Sequence changes in a nanobody designed against a Burkholderiales protein

The target is a regulator of ribonuclease activity B domain-containing protein from Burkholderiales, and the sequence used may be one domain of it. The site spans a helix, the loop preceding it and several strands carrying aromatic and acidic side chains.

Target sequence: MRKIIVAMAVLFLSTAYADRDALVIQALIANGSDTSKVHEIDFFLDFENLTQANVVAESMESQGFSVKVFENEDQTATIEAKKSLIPTLDNIHRISSYLDKLTTKHGGSYDGWGTEIVE

Starting nanobody: EVQLVESGGGLVEAGGSLRLSCVASGLFSLANAMAWFRQVPGQEREFVSHIRRSRGRTYYADSVKGRFTISRDNAKNAMYLQMNELKPDDTAVYYCAAVYAAVSDRSSPSAYDFWGQGTQVTVSS

Co-folded model of the target and the binder:
């Protein structure tokens, strides 16, 4: 008689489907990051023009982000911003909500976030 | 879990065209970016092209700019690479890649979390 031992790490996809931030956190953990530690997190925003980007950049700087603004060849603009924090789902959701509201108010869109692995 | 399957590779004469497809299962529409890389045996993977989810912004390696066009079709959960004016130097295994995170280092293979198994493109003189 064979004992069938199934050791499966089953990830629940239902939360991952509805939540892009959760997917990024799951990918960090899968790649060896210790998400209980502080990460320097990059945030990316897109804008129709440089004027929109500069208004949003000033607001983000006042909130403790380190901000770089780039103008693209097609006259659109991008913000690459940094902030150090522990990437819990709650912390990331709070920033995602802030960035979504800020871009809705001033134009543009929040593209997402990423970070290097912290072991 | 995202699974990526490439197709459309084959043998073509120099100057010809091929269209590669990458069909994703699962959460393809949630990937922040998708890309094509290529690899010749004994060499590191080489960046070919990248497409962002936001606004569909595209990027190309200099060696393919003007000849290759990346696109995506969200209704079919697919990404494509139209390759025109093919050269023998384009011979490689082509890989589809994806990542949920936003990345600034789009040309680095380490920026991508999910990879297909590849499709061979061979361009004869």
């Amino acid at each position: 008689m064979r004992k069938i031992i199934v050791a499966m790490a089953v990830l629940f996809l239902s939360t991952a489907y509805a939540d892009r931030d959760a997917l990024v956190i799951q990918a960090l953990i899968a790649n060896g990051s210790d998400t209980s530690k502080v990460h320097e997190i990059d945030f990316f925003l897109d804008f129709e023009n440089l004027t929109q980007a500069n208004v949003v950049a000033e607001s983000m700087e006042s909130q403790g982000f380190s901000v770089k603004v780039f103008e693209n060849e097609d006259q659109t603009a991008t913000i690459e911003a940094k902030k150090s924090l522990i990437p819990t789902l709650d912390n990331i959701h709070r920033i995602s909500s802030y960035l979504d509201k800020l871009t809705t108010k001033h134009g543009g869109s929040y593209d997402g976030w990423g970070t290097e692995i912290v072991e | 879990e995202v699974q990526l399957v490439e197709s459309g590779g084959g043998l073509v004469e120099a100057g010809g065209s091929l269209r590669l497809s990458c069909v994703a299962s699962g959460l393809f529409s949630l990937a922040n970016a998708m890309a094509w890389f290529r690899q010749v045996p004994g060499q590191e993977r080489e960046f070919v092209s990248h497409i962002r989810r936001s606004r569909g912004r595209t990027y190309y390696a200099d060696s393919v700019k003007g000849r290759f066009t990346i696109s995506r079709d969200n209704a079919k959960n697919a990404m494509y690479l139209q390759m025109n004016e093919l050269k023998p130097d384009d011979t490689a295994v082509y890989y589809c890649a994806a990542v949920y995170a936003a990345v600034s280092d789009r040309s680095s293979p380490s920026a991508y979390d999910f990879w297909g198994q590849g499709t061979q493109v061979t361009v004869s003189s």

Residues are numbered sequentially along each chain, not by an antibody scheme. All structures and mutation effects are inferred from computed predictions, and none is measured. Each variant is compared with the parent sequence, the best binder up to that point.

The binding prediction for Y100L in the binder is much worse. In the parent, this CDR3 tyrosine packs against L23 on the target helix. Leucine keeps the hydrophobic character but lacks the ring and hydroxyl, so shape may matter here. The variant cannot be placed reliably on the target, leaving its contacts unknown.

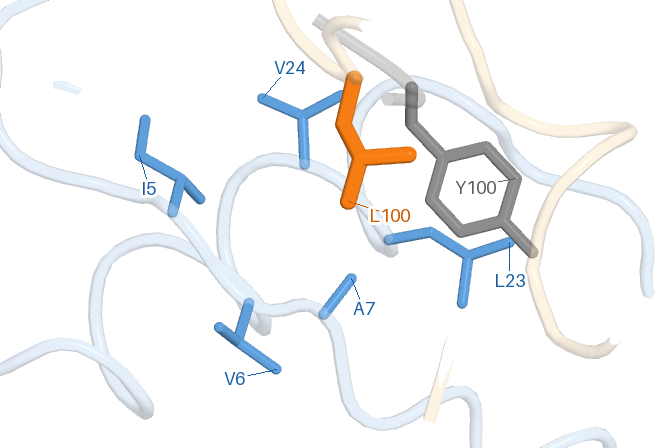
Y100L near target L23 and V24, with the old side chain gray, the new one orange and target residues blue. The close-ups each come from a single predicted structure, whose polar contacts are dashed; the text follows the consensus of the predictions, so the two can differ.

For the binder carrying S54R/D113V, modelled association is strongly disfavored. The parent's S54 in CDR2 rests against target D111, and its D113 in CDR3 hydrogen-bonds to target N31. Arginine adds bulk and charge to an arginine-rich loop, while the valine side chain cannot hydrogen-bond. No dependable complex emerges, and either mutation could be responsible.

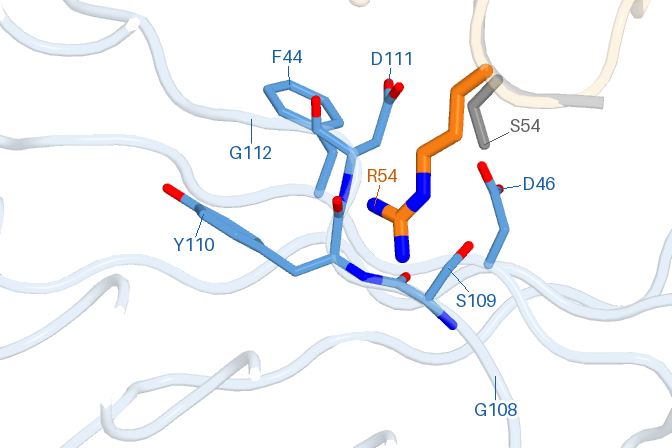
S54R overlaid on the parent's pose, near target D46, S109 and D111.

With L27G, predicted affinity holds about level. The CDR1 leucine packs against target Y17 and L23, whereas glycine keeps no consistent contact and the binder shifts position. This packing appears dispensable, but its removal brings no gain and the parent is kept.

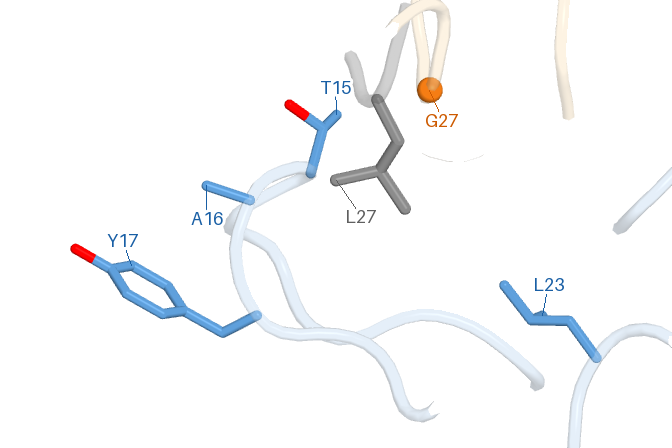
L27G beside target Y17 and L23.

For the L27W/N32E variant, we expect far weaker binding, and its placement is uncertain. Tryptophan puts a large ring where leucine meets target Y17 and L23. The parent's N32, also in CDR1, hydrogen-bonds to both the side chain and backbone of target D111. Glutamate could repel that aspartate, although the two mutations are not separated.

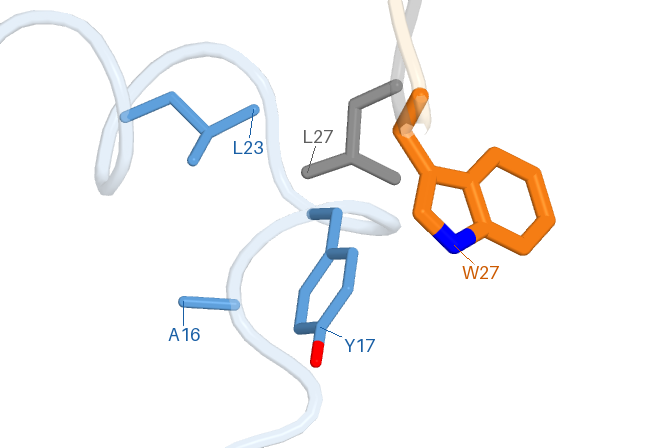
L27W beside target A16, Y17 and L23.

The N32A variant is judged a far worse binder in the prediction and has no reliable binding mode. Alanine cannot make either of the asparagine's hydrogen bonds to target D111. Because it adds neither bulk nor charge, the loss suggests that these bonds help anchor CDR1.

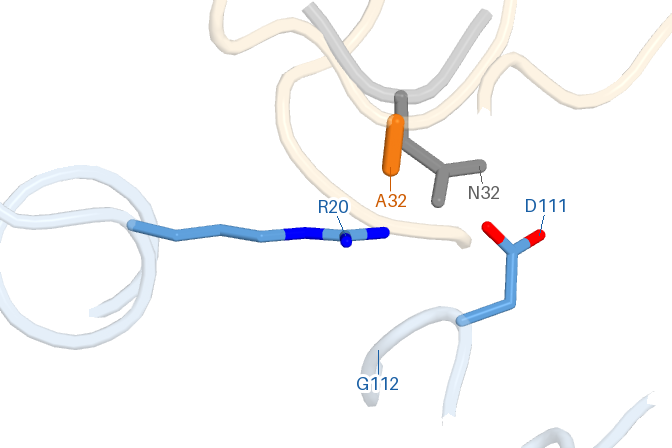
N32A near target R20, D111 and G112.

Should R52N/S54Y be adopted, the target is expected to be held much more weakly. The parent's R52 in CDR2 forms salt bridges with target D46 and D111, which neutral asparagine cannot replace. Tyrosine may also crowd the spot where serine meets D111. The modelled complex is too uncertain to distinguish these explanations.

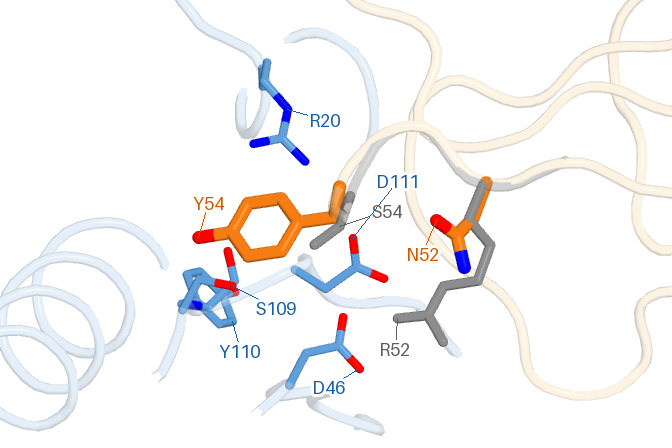
R52N/S54Y overlaid on the parent's pose, near target D46 and D111.

Predicted binding worsens with Y100W, though less than with leucine. Tryptophan retains an aromatic surface that could pack against target L23, but it is larger than tyrosine and no trustworthy arrangement is found. Together, the two substitutions suggest a preference for tyrosine's particular size and shape.

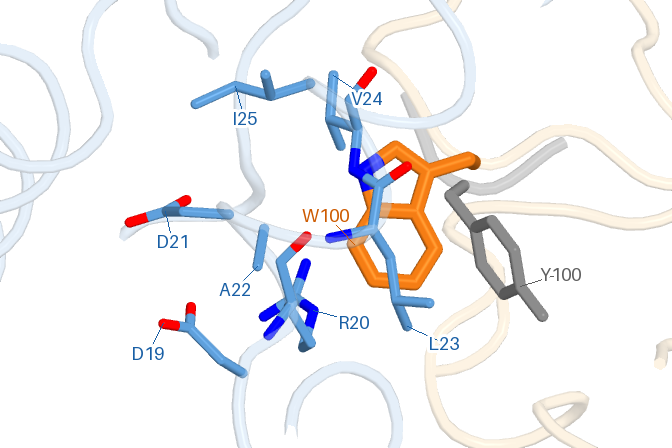
Y100W overlaid on the parent's pose, near target R20, L23 and V24.

With R55V, computed association is heavily disfavored. The parent's CDR2 arginine lies against target D46 and F47. Short, branched valine gives up both reach and positive charge near an acidic surface. Either could matter, but the variant's position is unresolved.

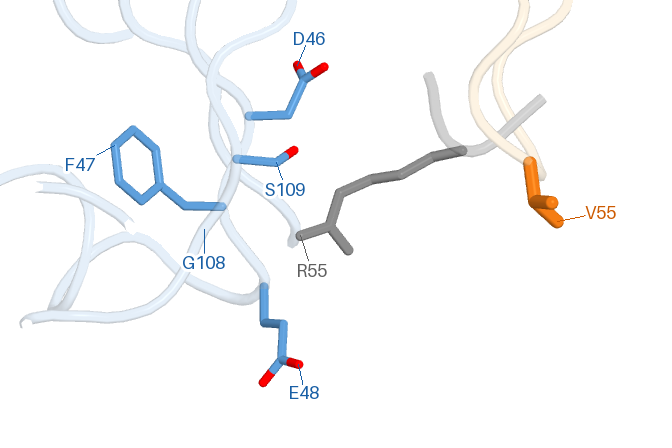
R55V overlaid on the parent's pose, near target D46, F47 and E48.

As a result of L30H, predicted affinity decreases. The CDR1 leucine packs against target Y17, R20 and L23, and histidine retains only the latter two. The binder's R52 gains packing against target D111, but the more polar ring probably covers the hydrophobic patch less well. The starting sequence remains the parent.

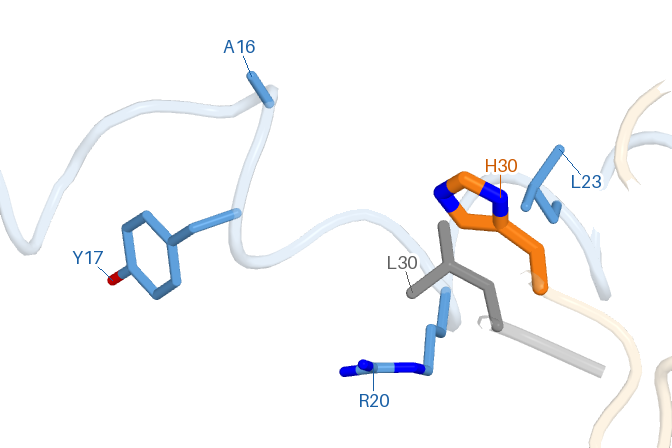
L30H among target Y17, R20 and L23.

For L30H/S104R, we expect stronger binding than the parent's. H30 packs against target A18, R20 and L23. In CDR3, a serine touching target F44 becomes an arginine that forms a salt bridge with target D42, despite the like charge of nearby K82. Since L30H alone is unfavorable, the gain in this background points to S104R, plausibly through the new charge pair. Both mutations enter the parent sequence.

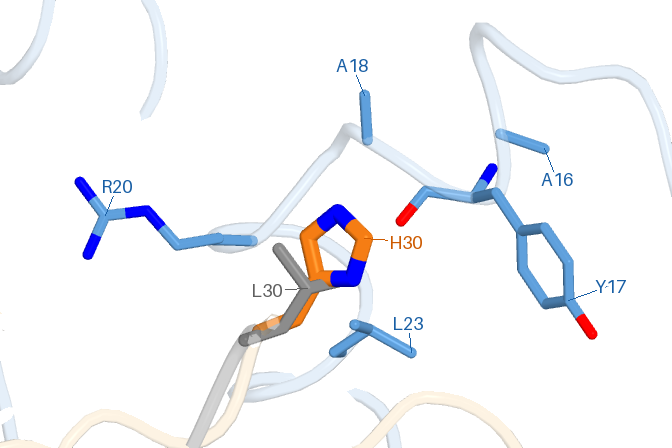
The L30H mutation of L30H/S104R, near target A18, R20 and L23.

The R104F variant is rated far worse for predicted binding and lacks a credible docked structure. Phenylalanine might suit target F44 and removes the positive charge near K82, but it forfeits the salt bridge with D42. Charge therefore seems more useful here than hydrophobic bulk.

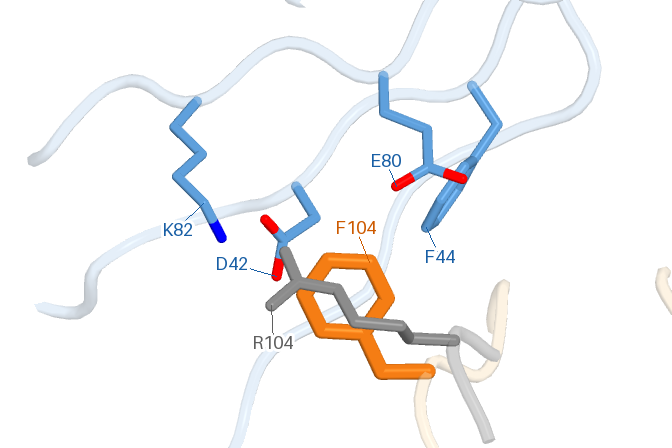
R104F near target D42, F44, E80 and K82.

With N32R, the modelled hold on the target is much weaker. Arginine could in principle pair with target D111, but it is probably too long to reproduce the asparagine's side-chain and backbone hydrogen bonds. No reliable complex is available to confirm this, yet opposite charge alone appears insufficient.

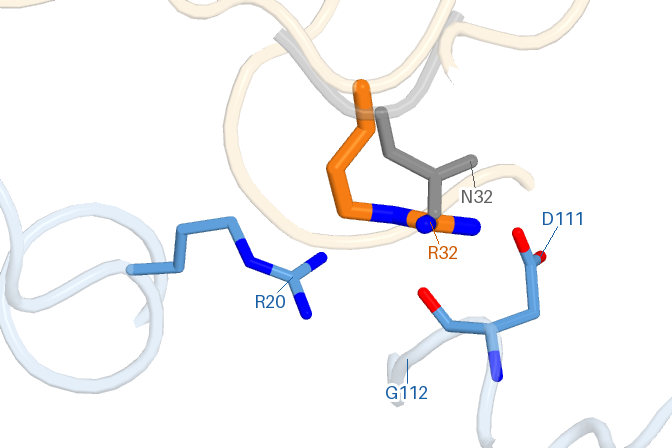
N32R overlaid on the parent's pose, near target R20 and D111.

The binding prediction for R52K/A102M is much worse, with no clear placement. Lysine keeps the charge of R52, which pairs with target D111 in this parent, but offers fewer hydrogen-bond donors. The binder's A102 in CDR3 packs against target F44, G112 and W113 and makes a backbone-to-backbone hydrogen bond with W113. Methionine could obstruct that close approach, though neither mutation is tested alone.

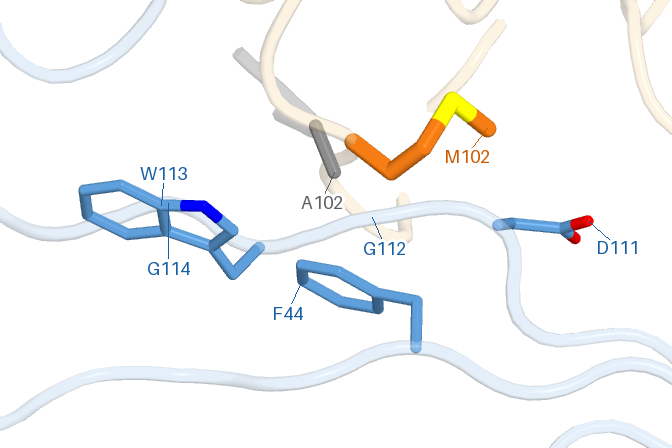
The A102M mutation of R52K/A102M, near target F44, G112 and W113.

For the binder carrying N32Y, predicted association is disfavored. Tyrosine packs against target D111 but loses both hydrogen bonds. Elsewhere, R104 gains contact with target F44 and a salt bridge with E80, while H30 leaves target A18 and A101 leaves target V24. Packing may partly compensate at position 32, but every replacement tried is consistent with a need for asparagine's compact hydrogen bonding.

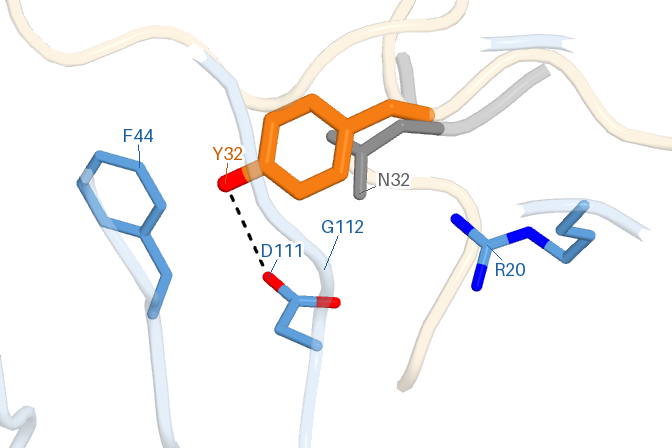
N32Y near target R20, F44 and D111.

With R55G/R104S, computed affinity falls sharply and the binding mode is undefined. In this parent, R55 hydrogen-bonds to target S109 and the backbone of G107, which glycine has no side chain to reach. Serine at 104 gives up the salt bridge with target D42. Both arginines are sensitive to single substitutions, so both losses may contribute.

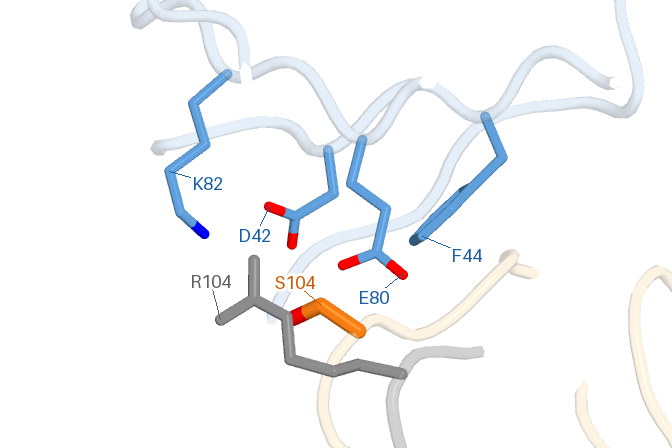
The R104S mutation of R55G/R104S, near target D42, F44 and E80.

For D113N, we expect stronger binding. The binder's aspartate hydrogen-bonds to target N31, whereas asparagine only grazes it, so the local contact does not explain the gain. Elsewhere, H30 gains a hydrogen bond to the backbone of target A18, and R104 packs against target F44 and pairs with E80, while R57 loses its hydrogen bond to target T76. Removing a negative charge may suit this acidic target or let the loops settle differently. The mutation is retained.

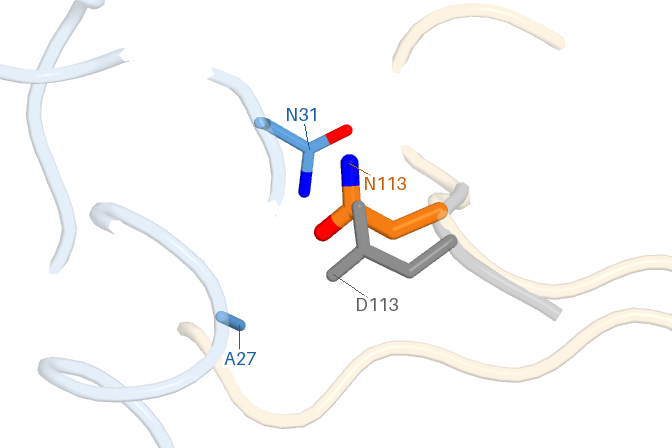
D113N near target A27 and N31.

The best design overall is L30H/S104R/D113N. Its predicted binding is far better than that of the starting nanobody, although the modelled interface is only moderately certain.

Final nanobody: EVQLVESGGGLVEAGGSLRLSCVASGLFSHANAMAWFRQVPGQEREFVSHIRRSRGRTYYADSVKGRFTISRDNAKNAMYLQMNELKPDDTAVYYCAAVYAAVRDRSSPSAYNFWGQGTQVTVSS

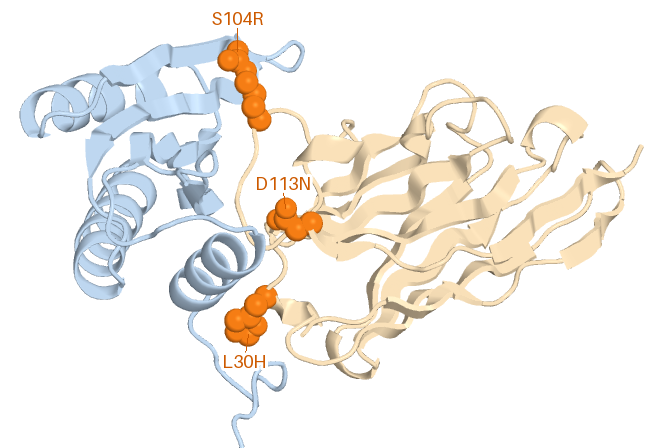
The final complex, with the target pale blue, the binder pale orange and side chains that differ from the start as orange spheres.

The predictions favor a binder that surrounds target D111 with well-fitted polar groups: N32 for hydrogen bonds, and R52 and R106 for salt bridges, with R52 also reaching target D46. Along the strands, the small A102 approaches the backbone of target W113, while R104 lies against target F44 and F70 and pairs with E80. On the helix, tyrosine is preferred at binder position 100, covering target L23 and V24. H30 hydrogen-bonds to the backbone of target Y17 and A18, but is favorable only in variants that also carry R104. Neutral asparagine is preferred to aspartate at binder position 113, and the side chain at 27 appears optional.

The predictions argue against replacing N32 or Y100, removing the charge at 104, or shortening R55, even though R55 is not among the final design's main contacts. Changes to R52 and larger residues at 54 or 102 also warrant caution, although that evidence comes only from double mutants.